# Shaping a minibinder against an Xcc1710-like protein

Target sequence: MKLHQTPRPTIPLITGFGDGYLQIGERRVTRSVLIGPGVLREDWGRSALAQLTSDDFADIVAMQVQILLLGTGPNQQFPHPSLLRTLIAAGIGVEVMDTLAAARTYNILVAEGRAVAAALLLPDAAP

Starting binder sequence: GVVRFSEREDLRIALRSALERLAARHPRIGDREIERLEREVAREAKRGASPAEQLDIAREVAREFLAQ

A model of the two together, with the target as the first chain:
Amino acid sequence: MKLHQTPRPTIPLITGFGDGYLQIGERRVTRSVLIGPGVLREDWGRSALAQLTSDDFADIVAMQVQILLLGTGPNQQFPHPSLLRTLIAAGIGVEVMDTLAAARTYNILVAEGRAVAAALLLPDAAP
Amino acid sequence: GVVRFSEREDLRIALRSALERLAARHPRIGDREIERLEREVAREAKRGASPAEQLDIAREVAREFLAQ
Repeated sequence: MKLHQTPRPTIPLITGFGDGYLQIGERRVTRSVLIGPGVLREDWGRSALAQLTSDDFADIVAMQVQILLLGTGPNQQFPHPSLLRTLIAAGIGVEVMDTLAAARTYNILVAEGRAVAAALLLPDAAP
Repeated sequence: GVVRFSEREDLRIALRSALERLAARHPRIGDREIERLEREVAREAKRGASPAEQLDIAREVAREFLAQ
């Protein structure tokens, strides 16, 4: 008997990067992205930290991860505390760093089965 | 094109990033303290700590340093 099985979405790994993009599996992702257990949202967030609101993080609470890695673009930036209040109230540890450092940390934690999400900001590509 | 991540380089960069984020908030931590913390993590790695465990150790060691 041949079983036809649709696997549940696995947690993709971030395998590399290039100019203006992250390589996630076989995809080149050029826009800000939310990634984690069963989630890959290429339409997440905005192109810059200053544009995010608490609503952008509402879906992350539902993922019930222990850690959120917030990648703030090419350089680390500091979010307003109010932006993170909902995550902290839900018991989610938030680590803020530049996007590539967040991607590398994400891979390490995911590879060892940690419950982690990454919200990775990518700036808009120059015309 | 694409620059591929590697497990060794990822771990090195992630560990240093974790320690440097701590130093950015605490002026008592400079390069010498970061190098000491990195050596402590490396010692635990030789005892068999996994990459994620090494990140846990880096954050724990940094926290203990700041509590002094």

The target is an Xcc1710-like domain-containing protein from Pseudomonadota, possibly a single domain of it, and the binder has 68 residues. All structures and binding effects described here are computed predictions, and none has been measured.

The binder's N-terminal loop lies along the target strand containing T15, G16 and F17. Binder helix 1 runs across R104, T105 and I108 of a target helix and continues toward target E95, M97 and Q76. Binder helix 3 meets target I108, E112, R114 and E95.

Each step makes one or more replacements in the running best, which at first is the starting design.

## Helix 1 and its flanking loops

Step 1. For the A24H variant, predicted affinity relative to the running best stays about level. In the loop after helix 1, binder A24 has no steady contact with the target, whereas histidine reaches the ring of target F78. Two rings can pack well together, but the added contact brings no clear benefit here, and the running best is unchanged.

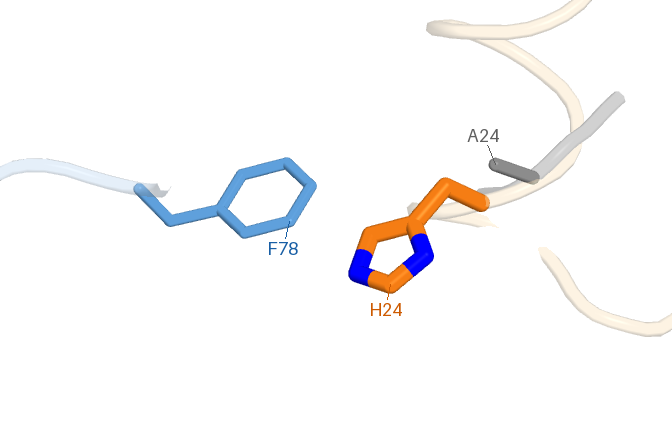
A24H beside target F78, with the old side chain gray, the new one orange and target residues blue, as in all close-ups. These views use one predicted model apiece and draw its polar contacts as dashes; only those that persist from model to model count as bonds in the text.

Step 2. Carrying A14R/P51G, the binder is expected to attach less firmly. Binder A14 in helix 1 rests against target T105, and P51 at the start of helix 3 against target E112. The variant cannot be placed reliably on the target, so its contacts are unknown. Arginine may crowd a space that suits alanine, or glycine may loosen the helix. Neither is kept.

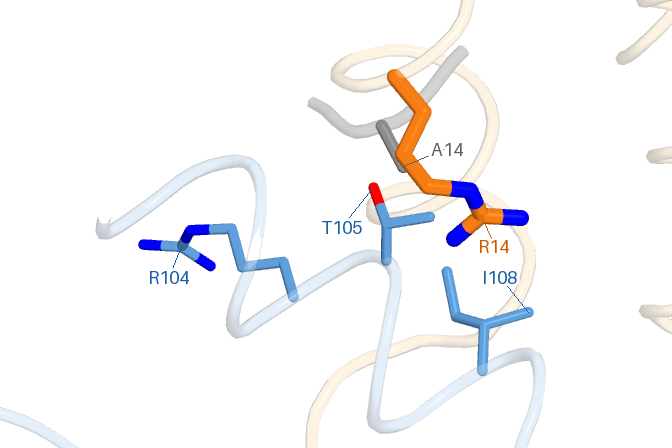
A14R, laid onto the earlier pose, with target R104, T105 and I108.

Step 3. After F5W/L11W, the model predicts a loss in affinity. Binder F5 nestles among target I14, T15, G16, F17, A103 and R104, and its backbone hydrogen-bonds to T15. Binder L11 in helix 1 touches target I108. With both enlarged to tryptophan, the binding position becomes uncertain. Excess bulk at either site could be responsible, and the pair is dropped.

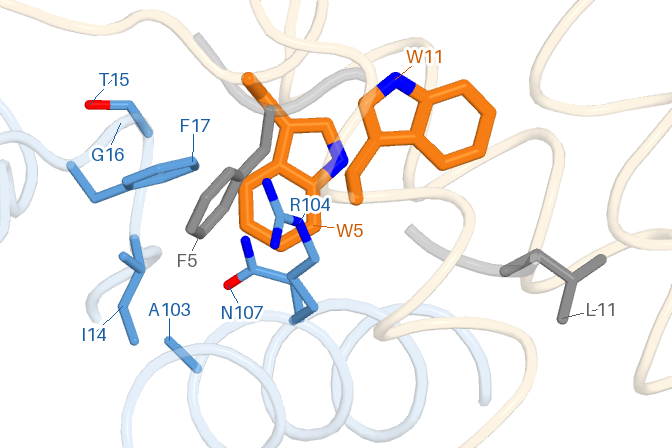
F5W/L11W with target I14 through F17, A103, R104 and N107.

Step 4. With D10E, the binder is predicted to bind more weakly than the running best. Binder D10 in helix 1 forms a salt bridge with target R104 and lies against target I108. Glutamate keeps the charge and adds a methylene, yet leaves no dependable model of the complex. This suggests that the reach of the acid matters, so aspartate stays.

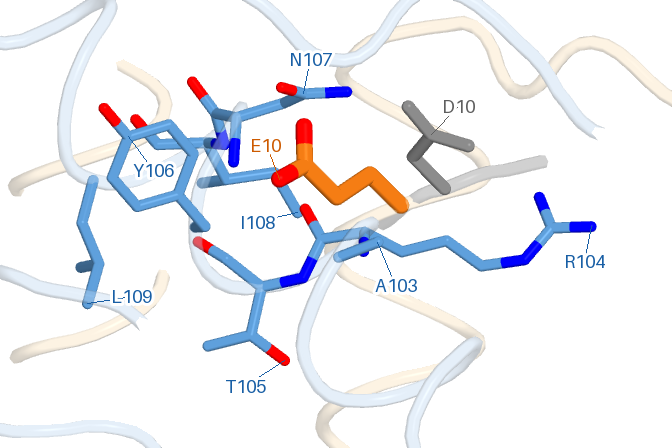
D10E, laid onto the earlier pose, with the target stretch from A103 to L109.

Step 5. For predicted binding, V3R is of little consequence. In the N-terminal loop, binder V3 leans on target F17 and shares a backbone hydrogen bond with it. Arginine preserves both interactions, although binder D10 slips away from target I108. The tolerance probably arises because a backbone bond depends little on the side chain. Valine remains.

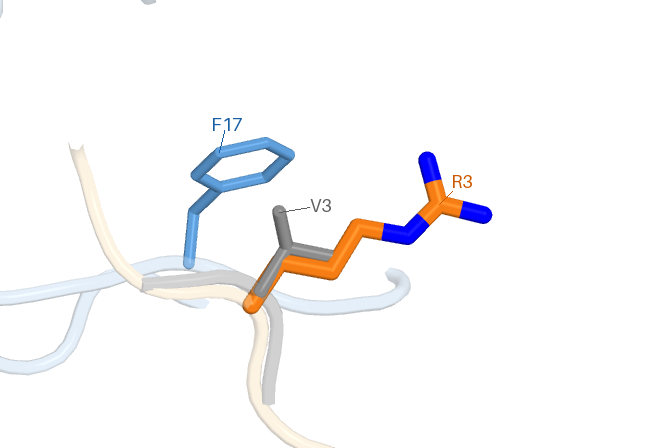
V3R beside target F17.

Step 6. For the I13V variant, computed affinity falls. Binder I13 in helix 1 lies against target R104, whose long aliphatic stem offers a surface for hydrophobic packing. Valine is one carbon smaller and may cover that stem less well, though the variant's placement is too uncertain to confirm this. Isoleucine is retained.

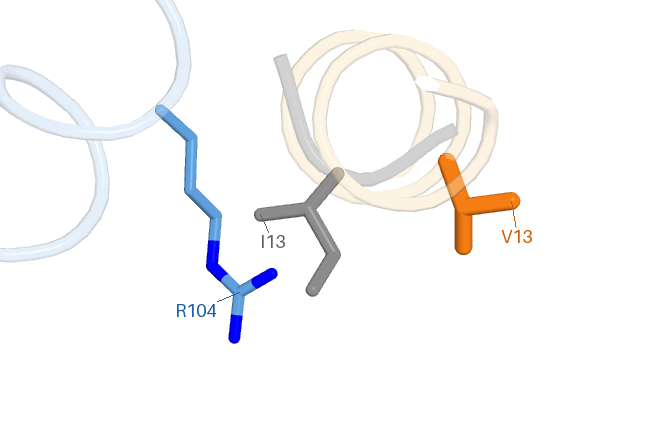
I13V, laid onto the earlier pose, beside target R104.

Step 7. Carrying R4N/R21K, the binder should hold the target less firmly, according to the prediction. Binder R4 only grazes target T15 and G16. Binder R21, late in helix 1, pairs its charge with target E95 and touches target Q76 and M97. Lysine is also positive, but the variant has no trustworthy bound arrangement, and the loss cannot be assigned to either replacement. Both are discarded.

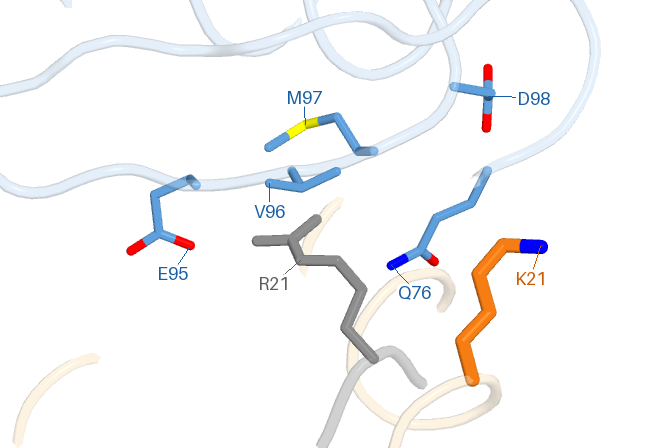
R21K, laid onto the earlier pose, with target Q76 and E95 through D98.

Step 8. After A14L/P51E, the binder shows a predicted loss in affinity, and the model cannot settle where it sits. Leucine needs more room than binder A14 takes up against target T105. Glutamate replaces the proline that touches target E112, potentially bringing like charges together. As in step 2, both positions change at once, so their effects remain entangled. The running best stands.

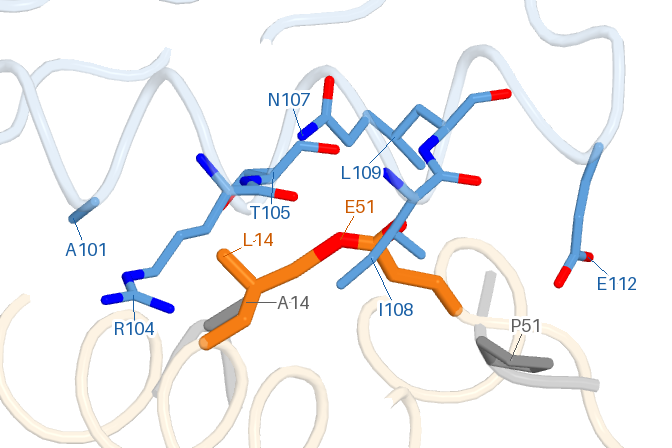
A14L/P51E, laid onto the earlier pose, with target residues including T105, I108 and E112.

Step 9. The L11A/A14E variant is computed to bind more weakly than the running best. Alanine removes much of the binder side chain that meets target I108, while glutamate puts a larger, charged group where alanine meets target T105. Lost packing and crowding are both plausible, but there is no reliable complex to inspect. Neither replacement goes forward.

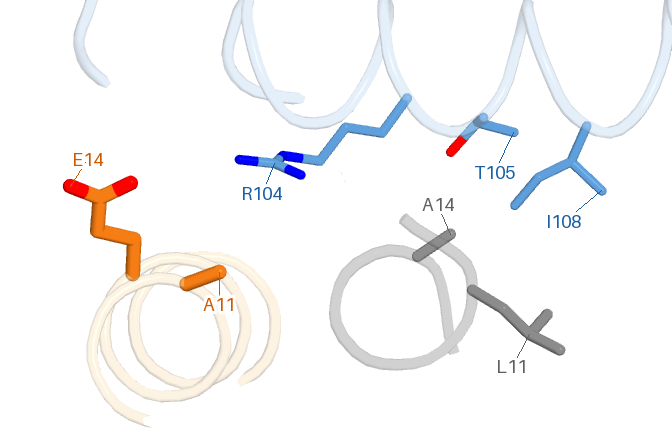
L11A/A14E, laid onto the earlier pose, with target R104, T105 and I108.

## Where the N-terminal loop meets helix 1

Step 10. For predicted binding, E7P is beneficial. Neither glutamate nor proline at this binder position touches the target steadily, so contacts do not explain the gain. Proline is often comfortable in the first turn of a helix, and here it might steady the backbone between binder F5 and D10. This variant becomes the running best.

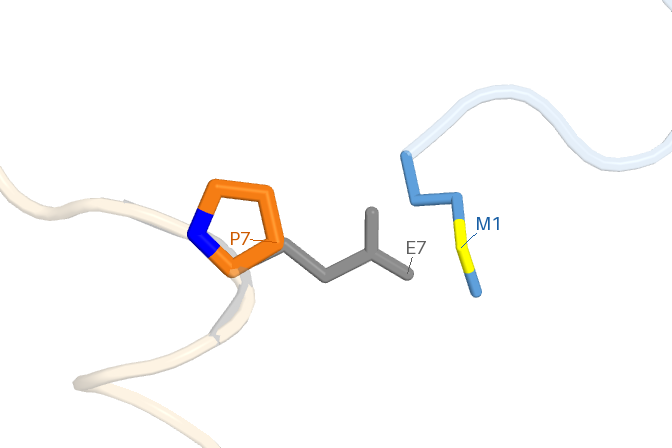
E7P with target M1.

Step 11. For the F5Y variant, predicted affinity falls steeply. Tyrosine adds only a hydroxyl to the binder ring enclosed by the target's I14 to F17 stretch, A103 and R104, yet the model no longer finds a convincing fit. The likely reading is that this pocket has no room for a larger ring, and perhaps no partner for a buried polar group. Phenylalanine stays.

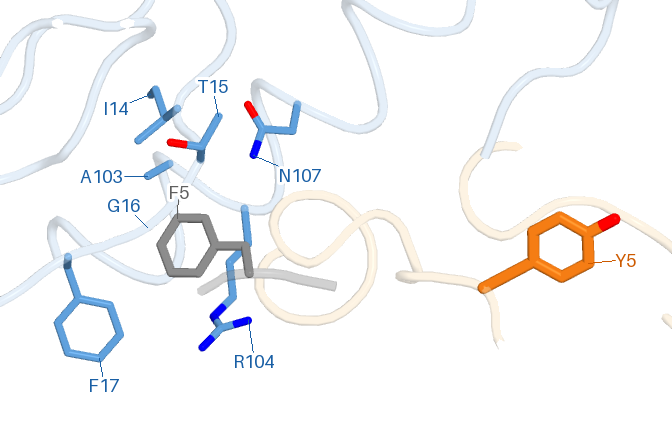
F5Y, laid onto the earlier pose, with target I14 through F17, A103, R104 and N107.

Step 12. Carrying F5W/E9K, the binder is expected to attach far less firmly, and its placement is again doubtful. Tryptophan enlarges the ring in the same pocket. Binder E9 in helix 1 just brushes target R104, and lysine would set a positive charge near that arginine. Either could contribute, though a cramped pocket would also account for steps 3 and 11. Both are rejected.

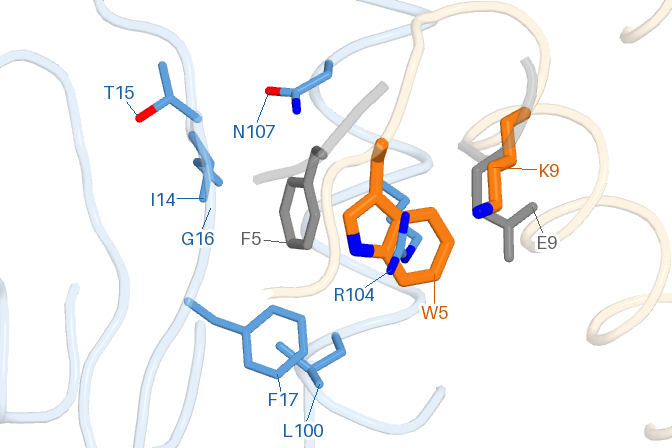
F5W/E9K, laid onto the earlier pose, with target I14 through F17, L100, R104 and N107.

## The surface around target E95, F78 and R114

Step 13. After A18I, the binder shows a predicted gain in affinity. Neither alanine nor isoleucine at this helix 1 position holds a steady target contact. Nearby, binder A24 now touches target F78, while binder R21 leaves target M97. The larger side chain may adjust how the helix sits, but that is an inference. A18I joins the running best.

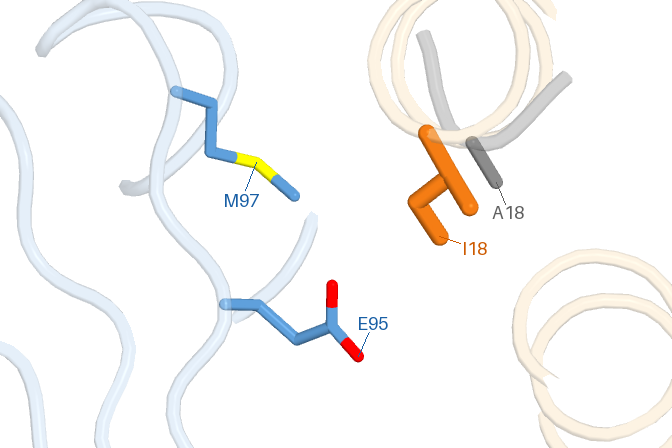
A18I with target E95 and M97.

Step 14. With E20R/R21S, the binder is predicted to bind more strongly than the running best. Binder R21 gives up its salt bridge with target E95. The small serine instead lies against target E95 and V96, hydrogen-bonding to E95 and to the backbone of V96. Binder I18 now also reaches E95, and R20 skims target Q76, where E20 had no steady contact. A closer approach of helix 1 to this strand may outweigh the lost charge pair, although neither replacement is tested alone. Both are carried forward.

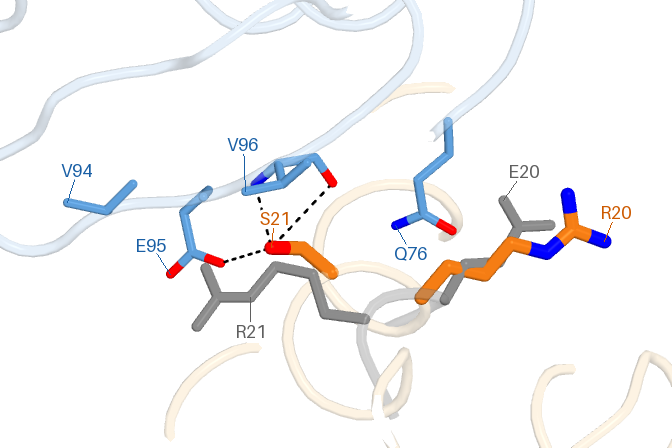
E20R/R21S, with the old binder laid onto the new pose, beside target Q76, V94, E95 and V96.

Step 15. A24H/R47P benefits predicted binding. Histidine takes over alanine's contact with target F78, while binder position 47, in the loop before helix 3, has no steady target contact before or after. Binder A52 gains contact with target R114. However, binder S21 loses its hydrogen bond to target E95, and binder R59 leaves target I67 and nears the like charge of target R114.

These mixed shifts offer no clear explanation. Proline may stiffen the loop, but the level result for A24H in step 1 comes from a different background, so proline cannot take sole credit. The pair enters the running best.

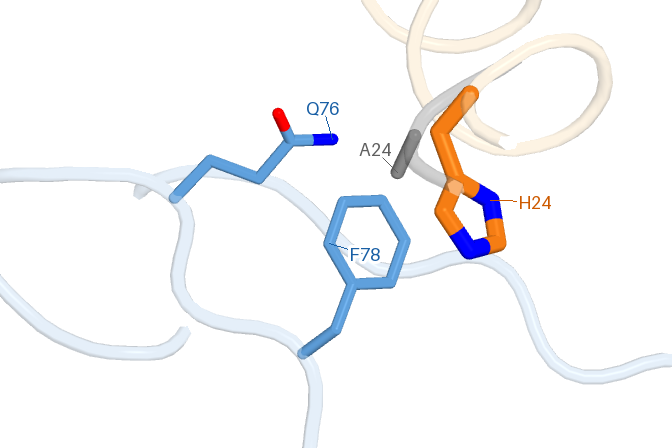
A24H with target Q76 and F78.

Step 16. For the E53K variant, computed affinity stays roughly level. Binder position 53 in helix 3 makes only glancing contact with target E112 and R114, whichever charge it carries. With both an acid and a base nearby and no close engagement, a reversal may have little net effect. Glutamate remains.

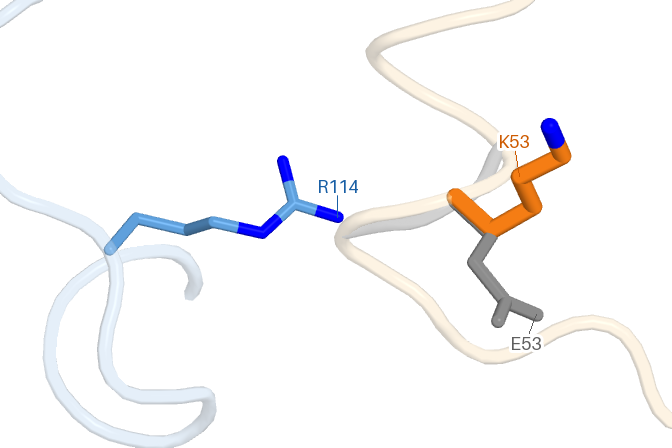
E53K near target R114.

Step 17. Carrying S21G/H24R, the binder is predicted to attach less firmly. Glycine loses serine's packing against target E95 and V96 and its hydrogen bond to the V96 backbone, and merely grazes target Q76 and F78. Binder I18 also parts from E95. Arginine at binder position 24 still meets F78, so the contacts point toward position 21, without isolating it. Neither replacement is kept.

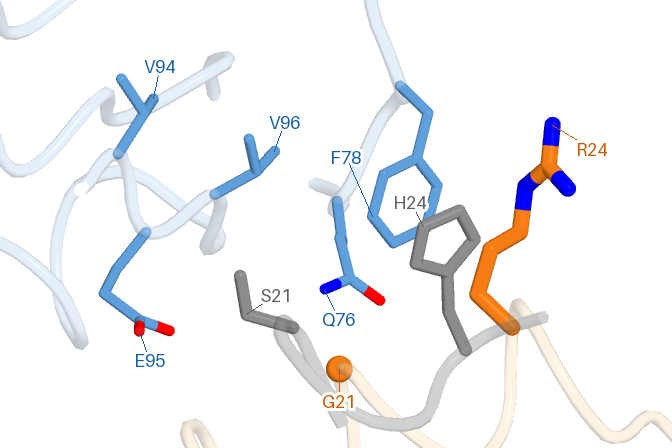
S21G/H24R with target Q76, F78, V94, E95 and V96.

## The whole interface

The best design overall comes from step 15 and carries E7P/A18I/E20R/R21S/A24H/R47P. It is predicted to bind far better than the starting design, with a confidently modelled interface.

Final binder sequence: GVVRFSPREDLRIALRSILRSLAHRHPRIGDREIERLEREVAREAKPGASPAEQLDIAREVAREFLAQ

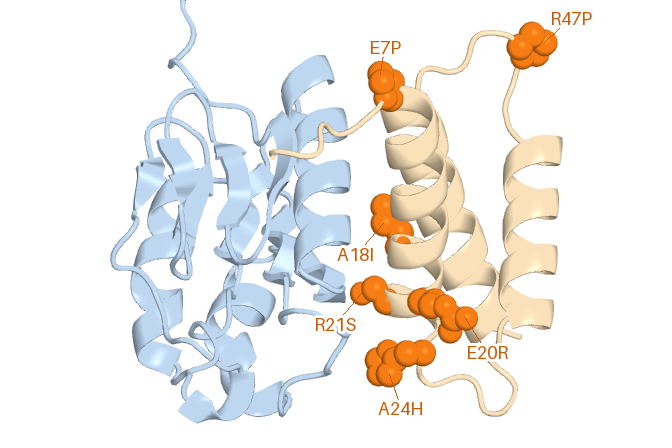
The final complex, with the target pale blue, the binder pale orange and the side chains that differ from the start as orange spheres.

The predictions favor an N-terminal loop that pairs its backbone with target T15 and F17 and places phenylalanine at binder position 5. Along the target helix, they favor the short acid D10 and the hydrophobic I13 against target R104, which binder E9 also bridges in the final model. Binder L11 on target I108 and the small A14 on target T105 appear worth preserving, although they are only changed alongside other positions.

Near target E95 and V96, the favored combination is a hydrophobic I18 and a small, hydrogen-bonding S21, accompanied by R20, with H24 against target F78. In and just before helix 3, binder S50 and A52 hydrogen-bond to target E112, L55 covers target I108 and L109, and D56 and R59 form salt bridges with target R114 and E95, respectively. These contacts are modelled but not tested by replacement. Away from the interface, the predictions favor proline at binder position 7 and, less certainly, at 47.

Binder positions 3 and 53 tolerate the charge changes tried. The predictions argue most strongly against a larger ring at position 5. They also disfavor lengthening D10 or shortening I13 and, with weaker evidence, adding bulk at 14, replacing P51 or stripping the side chain from 21.